# Substitutions in an antibody Fv designed against CHERP

The target is human calcium homeostasis endoplasmic reticulum protein (CHERP).

Target sequence (residues cited without a prefix): ETQLDMNEFDNLLQPIIDTCTKDAISAGKNWMFSNAKSPPHCELMAGHLRNRITADGAHFELRLHLIYLINDVLHHCQRKQARELLAALQKVVVPIYCTSFLAVEEDKQQKIARLLQLWEKNGYFDDSIIQQLQSPALGLG

Starting Fv (heavy chain H: and light chain L:, each numbered sequentially): VH: EVQLVQSGAEVKKPGESLRISCKGSGYTFTSYYMHWVRQAPGQGLEWMGYINPSGGRTSYNQKFKGRVTISADKSISTAYLQWSSLKASDTAMYYCARDFWSGYEDYFDYWGQGTLVTVSS VL: AIQLTQSPSSLSASVGDRVTITCRASESVSYMHWYLQKPGQSPQLLIYDASDRATGVPDRFSGSGSGTDFTLKISRVEAEDVGVYYCQQYDDYPLTFGQGTKVEIK

The two are predicted to dock like this:
Amino acid sequence: ETQLDMNEFDNLLQPIIDTCTKDAISAGKNWMFSNAKSPPHCELMAGHLRNRITADGAHFELRLHLIYLINDVLHHCQRKQARELLAALQKVVVPIYCTSFLAVEEDKQQKIARLLQLWEKNGYFDDSIIQQLQSPALGLG
Amino acid sequence: EVQLVQSGAEVKKPGESLRISCKGSGYTFTSYYMHWVRQAPGQGLEWMGYINPSGGRTSYNQKFKGRVTISADKSISTAYLQWSSLKASDTAMYYCARDFWSGYEDYFDYWGQGTLVTVSS
Amino acid sequence: AIQLTQSPSSLSASVGDRVTITCRASESVSYMHWYLQKPGQSPQLLIYDASDRATGVPDRFSGSGSGTDFTLKISRVEAEDVGVYYCQQYDDYPLTFGQGTKVEIK
């Protein structure tokens, strides 16, 4: 049965959005791993993050801080070999990154692009995904 | 200016208790983890553990768990490393180090001057 | 725990020499840093995230590498570069340092 407590998830996301402390990121990441029970669970969590980050009117800080959460989850997925959660995030990273990148000017774009450099170095995504991230207007579509 | 100022050198006997301190200034103390790193004479650096001063949460290198206690008093921006019963093998230089966190990367950007603890048998 | 092995353990260099220090990790590392501990001093950050120089670090210092193999280079060593160089990973707890590379300047 594919059920997640999305109110609980949002309660953990809000401190990340507001202050983005290391503890807040860790709590969100730990919740995601505790609830990564099946591919559909992973897809619900990844889809929820996509929906929050790509929503019309989302502020840059919300987008950036939740991308930092995604970065931490990607790192731990690779270390823990959590293939299902990684795959779910791979399905949503293009709209997440590209929407966020295209919504801002160069100084804020550089903050996001630094994460792309890390993701490429660490091999989280295949060449097709990386090419889309490197060409944001094409990535959206 | 960020500064980490540690308490002075200590000479102790085996079995004695000790608490050493690390006072942070020039920044918001509760916004950064504080780590303790040990360096035995003539040896390299060894991570001991950290505290998040905001809530007091700690994490320890398993090697030191149960041997030391890491704590903080956020009202005076000070972190502590404490032994209830020192051994001669605790003779070392002890550093505190501030954990800079950017949102995705961590590194130790500022270090205290070190506290030499000598435990003579 | 992630083990870090530095090479060489020590070296002696003349001013102007190129110095190369390597750090090998027992598993892939995303977050690798380098510190210098000058004689009688606390460690200080030189390089973070494999290749980024900390504030105030001269451009003769450079870092590179990914995965399990990382390198610190000093293009033209100076007398003040004496000390012990440590790599350090921040991928997984316990955090670990390499055993150190002692650099002497003659």

All structures and binding effects described here are computed predictions, not laboratory measurements.

Mutant 1. H:Y50→G + H:S59→G + H:S102→E changes two CDR-H2 residues that make no stable target contact and a CDR-H3 serine that grazes target Y68. Predicted binding is essentially unchanged, and the starting design remains the parent. H:E102 forms a salt bridge with target K111, while L:D49 trades its salt bridge to K121 for a backbone hydrogen bond, so gain and loss may cancel.

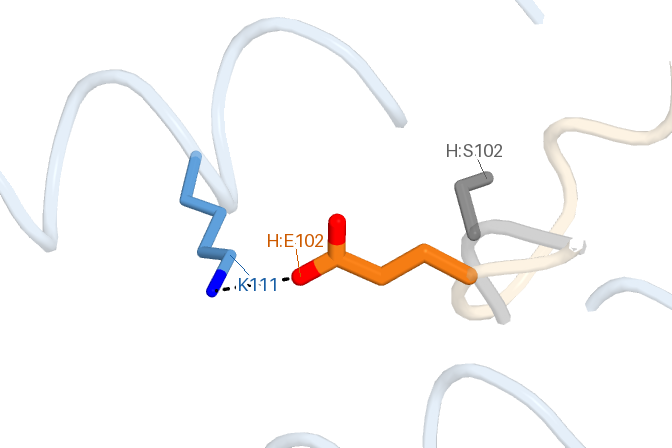
H:S102→E beside target K111, with the old side chain in gray, the new one in orange and the target in blue. These views use one predicted model apiece and draw its polar contacts as dashes; the text goes by what most predictions agree on, which may be fewer bonds.

Mutant 2. H:S59→G + L:S28→Q pairs the same non-contacting CDR-H2 serine with a CDR-L1 serine that only brushes target R79. The pair is predicted to be neutral and is not kept. L:Q28 hydrogen-bonds to target Q78 and the backbone of N122, and its own backbone bonds to R79. The longer side chain reaches new partners, but they bring no evident advantage here.

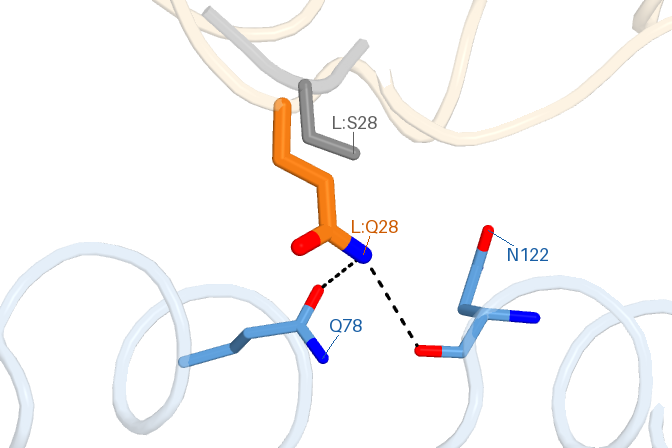
L:S28→Q with target Q78 and N122.

Mutant 3. H:W101→Y + L:E27→W replaces a CDR-H3 tryptophan lying against target C20, T21, K22 and I25, and a CDR-L1 glutamate salt-bridged to R79. The substitutions are predicted to be tolerated, and the parent stays. The smaller H:Y101 still covers T21 and K22, whereas L:W27 finds no lasting partner. An aromatic ring over those residues may be enough, and the L:E27 salt bridge appears dispensable.

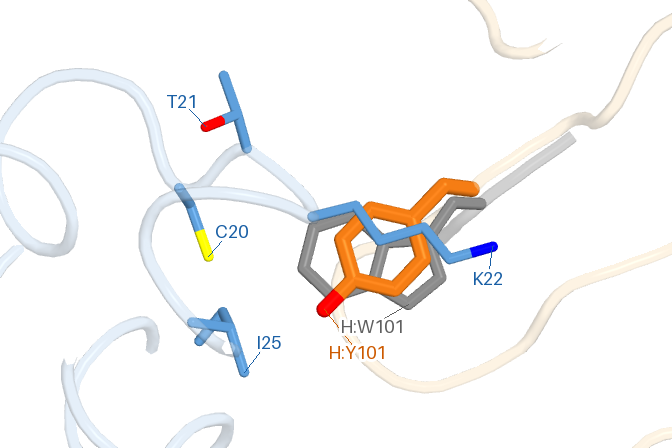
H:W101→Y with target C20, T21, K22 and I25.

Mutant 4. The substitutions are H:R57→S + H:S102→E + L:S30→N + L:D52→N. In the parent, H:R57 and L:D52 form salt bridges with target D23 and R114 respectively, H:S102 grazes Y68, and L:S30 hydrogen-bonds to N122. This mutant comes out ahead in the prediction and becomes the parent. Both salt bridges disappear, and H:E102 only just reaches target K111. L:N30, however, hydrogen-bonds to target H75, Q78 and Y124, rests against H75 and N122, and bonds to K121 through its backbone. Its amide, both a donor and an acceptor, plausibly suits this polar patch, although the gain cannot be assigned to any one of the four substitutions.

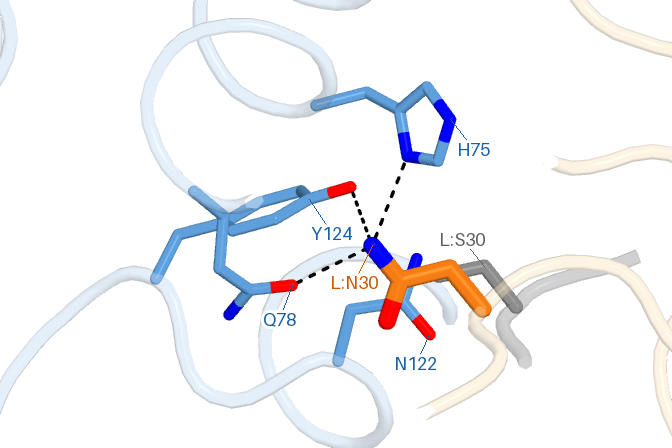
L:S30→N with target H75, Q78, N122 and Y124.

Mutant 5. L:Y93→W enlarges a CDR-L3 aromatic that has only marginal contact with target K22 in this parent. The mutant ranks about level and is set aside. L:W93 makes no persistent contact, which suggests that this position contributes little.

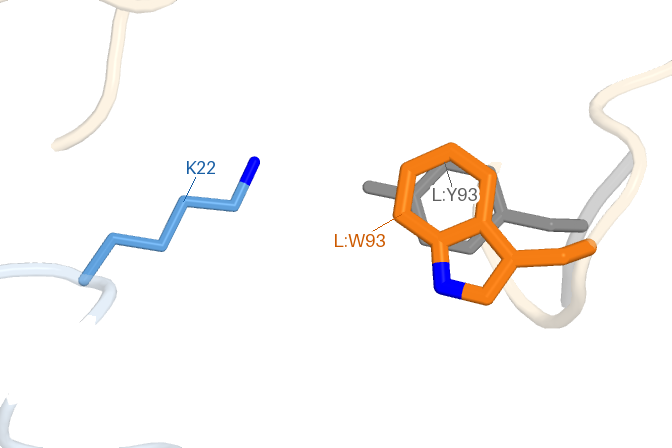
L:Y93→W with target K22.

Mutant 6. H:D106→E lengthens a CDR-H3 acid that is salt-bridged to target K22. Predicted binding is unchanged, so the parent is retained. H:E106 keeps the bridge and also lies against K22, and H:Y104 gains contacts with target K111 and R114, but L:Y90 loses its hydrogen bond to K22. Either acid seems able to satisfy the lysine.

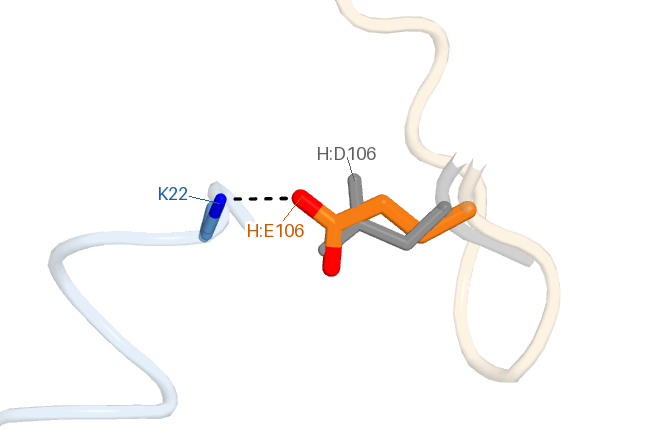
H:D106→E with target K22.

Mutant 7. H:M34→I alters a CDR-H1 residue with no regular target contact. It is predicted to be neutral and is not carried forward. H:I34 also stays off the target, consistent with a conservative exchange outside the interface, although H:Y33 and H:S57 pick up hydrogen bonds to target D23.

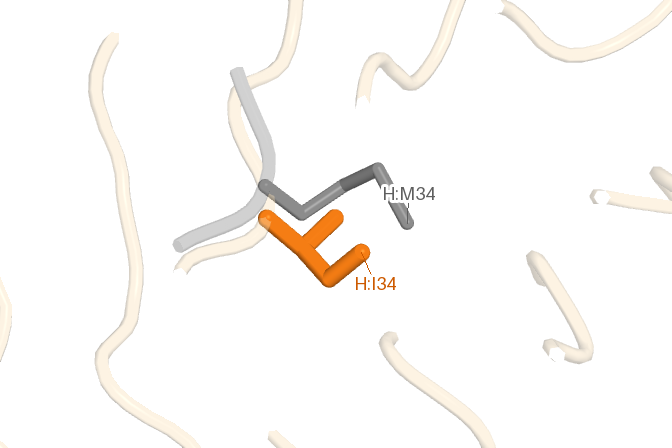
H:M34→I, with no target residue close enough to draw.

Mutant 8. H:D106→E + L:R24→S again changes the acid paired with target K22, together with a CDR-L1 arginine that does not engage the target. The combination ranks slightly better and becomes the parent. As in mutant 6, H:E106 adds packing to its salt bridge, H:Y104 bonds to the backbone of target K111, and L:Y90 releases K22. L:S24 has no partner. Because H:D106→E alone is neutral, removing a positive charge may help against this basic site, but the contacts do not explain the difference.

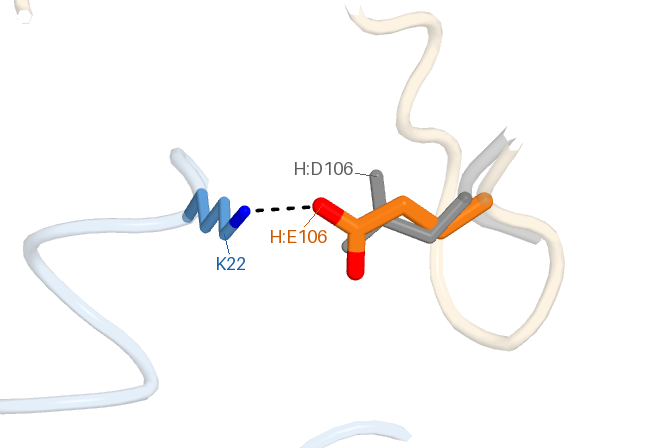
H:D106→E in mutant 8, with target K22.

Mutant 9. H:S59→G, now on its own, removes a side chain with no stable target contact. The prediction is essentially unchanged, and the parent stands. H:G59 makes no contact either. L:N52 gains packing and a hydrogen bond with target R114, apparently to little effect.

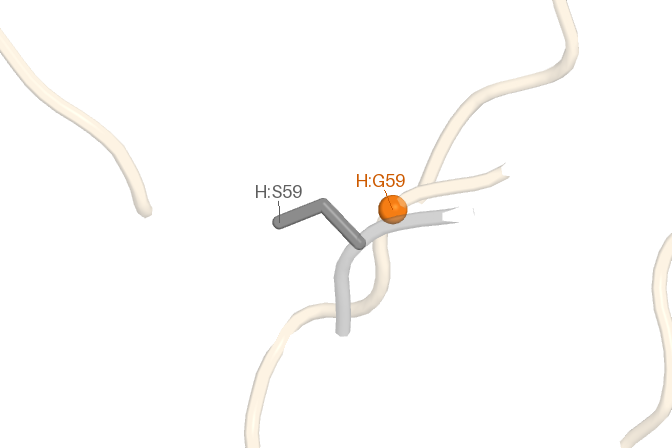
H:S59→G, with no target residue near enough to show.

Mutant 10. L:S26→T adds a methyl group to a CDR-L1 serine that has no consistent target partner. It is predicted to be tolerated and is not adopted. L:T26 likewise stays clear of the target, which probably explains the lack of effect despite small contact shifts elsewhere.

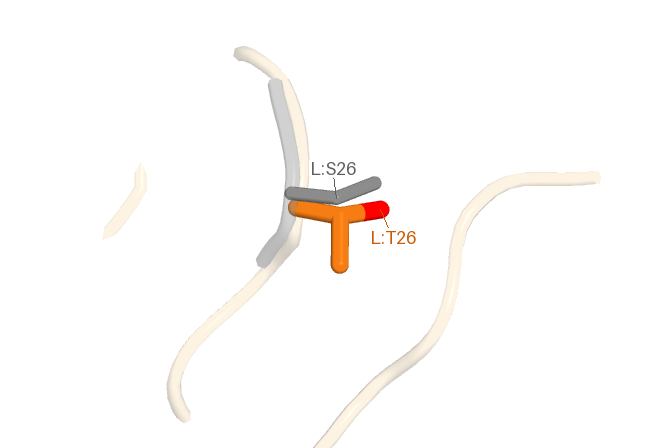
L:S26→T, with no target residue within drawing range.

Mutant 11. H:Y33→D + H:Y104→Q + L:D49→M changes three loops. In CDR-H1, H:Y33 lies against target K22 and hydrogen-bonds to D23. In CDR-H3, H:Y104 covers target Y68, L115 and L118 and bonds to the K111 backbone, while L:D49 in CDR-L2 contacts target L118. Predicted binding is greatly reduced, and the parent is kept. H:D33 forms a salt bridge with target K22, and L:M49 makes a backbone hydrogen bond to K121. H:Q104 retains target Y68 and L115 but loses L118 and K111. The salt bridges from H:E102 to K111 and from H:E105 to R114 break, with H:E102 switching to R114. Lost aromatic packing is a likely cause, though no substitution is isolated.

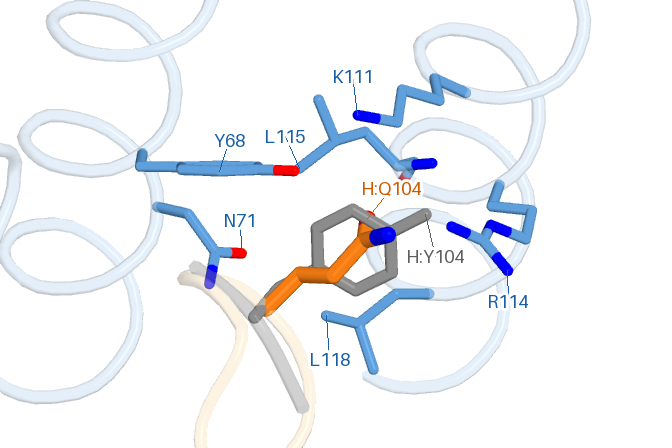
H:Y104→Q with target Y68, N71, K111, R114, L115 and L118.

Mutant 12. L:S26→T + L:S28→Q replaces two CDR-L1 serines, the first without a target partner and the second just reaching R79. The pair is predicted to be slightly beneficial and is carried forward. L:Q28 hydrogen-bonds to target Q78 and the N122 backbone, framework L:S66 settles against K121, and L:T26 remains unengaged. The glutamine may extend the polar network around L:N30. However, each substitution has appeared in a neutral mutant (2 and 10), so the small gain may depend on the pairing or on this parent.

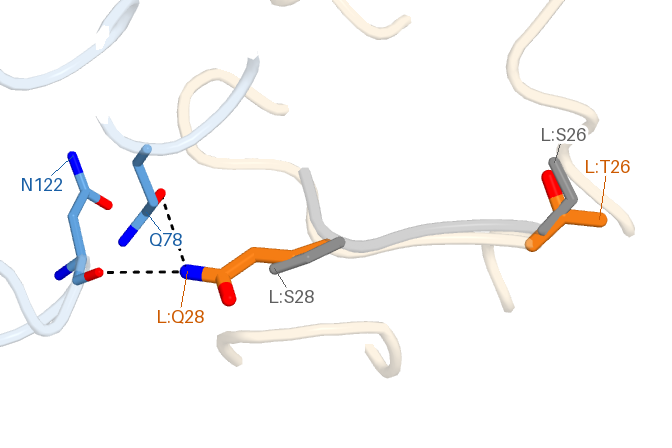
L:S26→T + L:S28→Q with target Q78 and N122.

Mutant 13. L:D49→F puts an aromatic ring in place of an acid that now only skims target L118 and K121. The mutant comes out slightly behind in the prediction and is dropped. L:F49 sits against target L118 and bonds to K121 through its backbone, but H:E102 and H:Y104 lose their polar links to K111, and L:Q28 loses Q78. The bulkier residue may shift the neighbouring loops, and it removes a negative charge beside a basic surface.

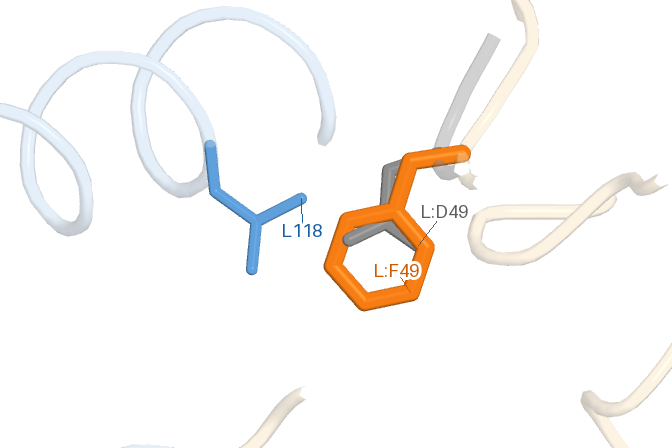
L:D49→F with target L118.

Mutant 14. L:N30→Y replaces the asparagine that hydrogen-bonds to target H75, Q78 and Y124 and rests against H75 and N122. It is predicted to be strongly damaging, and the parent stays. L:Y30 packs against these same residues and keeps the backbone bond to K121, but the side-chain hydrogen bonds are gone. CDR-H3 also loses its salt bridges to target K111 and R114. The ring is probably too large for this polar site, and new hydrogen bonds elsewhere do not compensate.

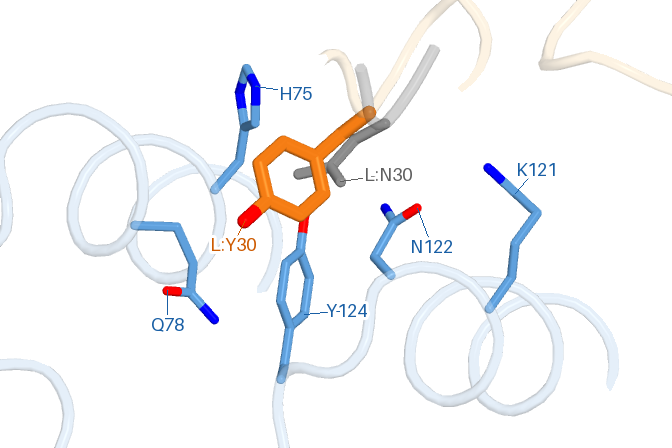
L:N30→Y with target H75, Q78, K121, N122 and Y124.

Mutant 12 is the best design overall. It ranks far better than the start, and its interface is modelled with confidence. It carries H:R57→S + H:S102→E + H:D106→E + L:R24→S + L:S26→T + L:S28→Q + L:S30→N + L:D52→N.

Final sequence: VH: EVQLVQSGAEVKKPGESLRISCKGSGYTFTSYYMHWVRQAPGQGLEWMGYINPSGGSTSYNQKFKGRVTISADKSISTAYLQWSSLKASDTAMYYCARDFWEGYEEYFDYWGQGTLVTVSS VL: AIQLTQSPSSLSASVGDRVTITCSATEQVNYMHWYLQKPGQSPQLLIYDASNRATGVPDRFSGSGSGTDFTLKISRVEAEDVGVYYCQQYDDYPLTFGQGTKVEIK

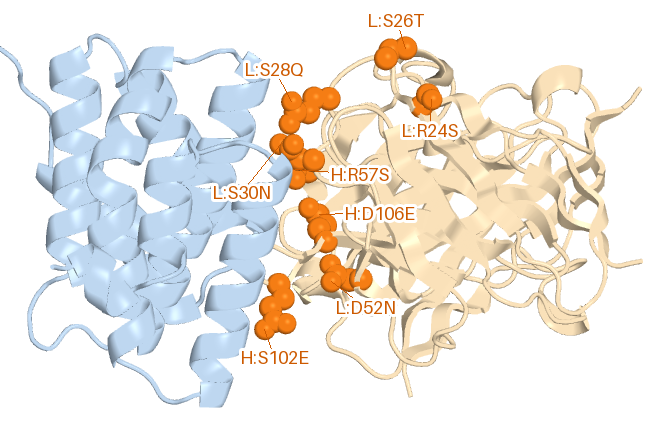
The final complex, with the target in pale blue, the binder in pale orange and side chains that differ from the start as orange spheres.

Against CHERP, the predictions favor a compact hydrogen-bonding side chain, L:N30, at the patch formed by target H75, Q78, N122 and Y124, with L:Q28 as a possible small addition. They favor aromatics at H:Y104 over target Y68, L115 and L118, at H:Y33 beside K22 and D23, and at H:W101, where tyrosine is also tolerated. Acids meet the target's basic residues: H:D99 and H:E106 (or aspartate) at K22, H:E102 at K111, H:E105 at R114 and L:D92 at R79. Extra contacts alone do not ensure better predicted binding. The predictions argue strongly against a bulky ring in place of L:N30 and against replacing H:Y33, H:Y104 and L:D49 together, and mildly against phenylalanine in place of L:D49.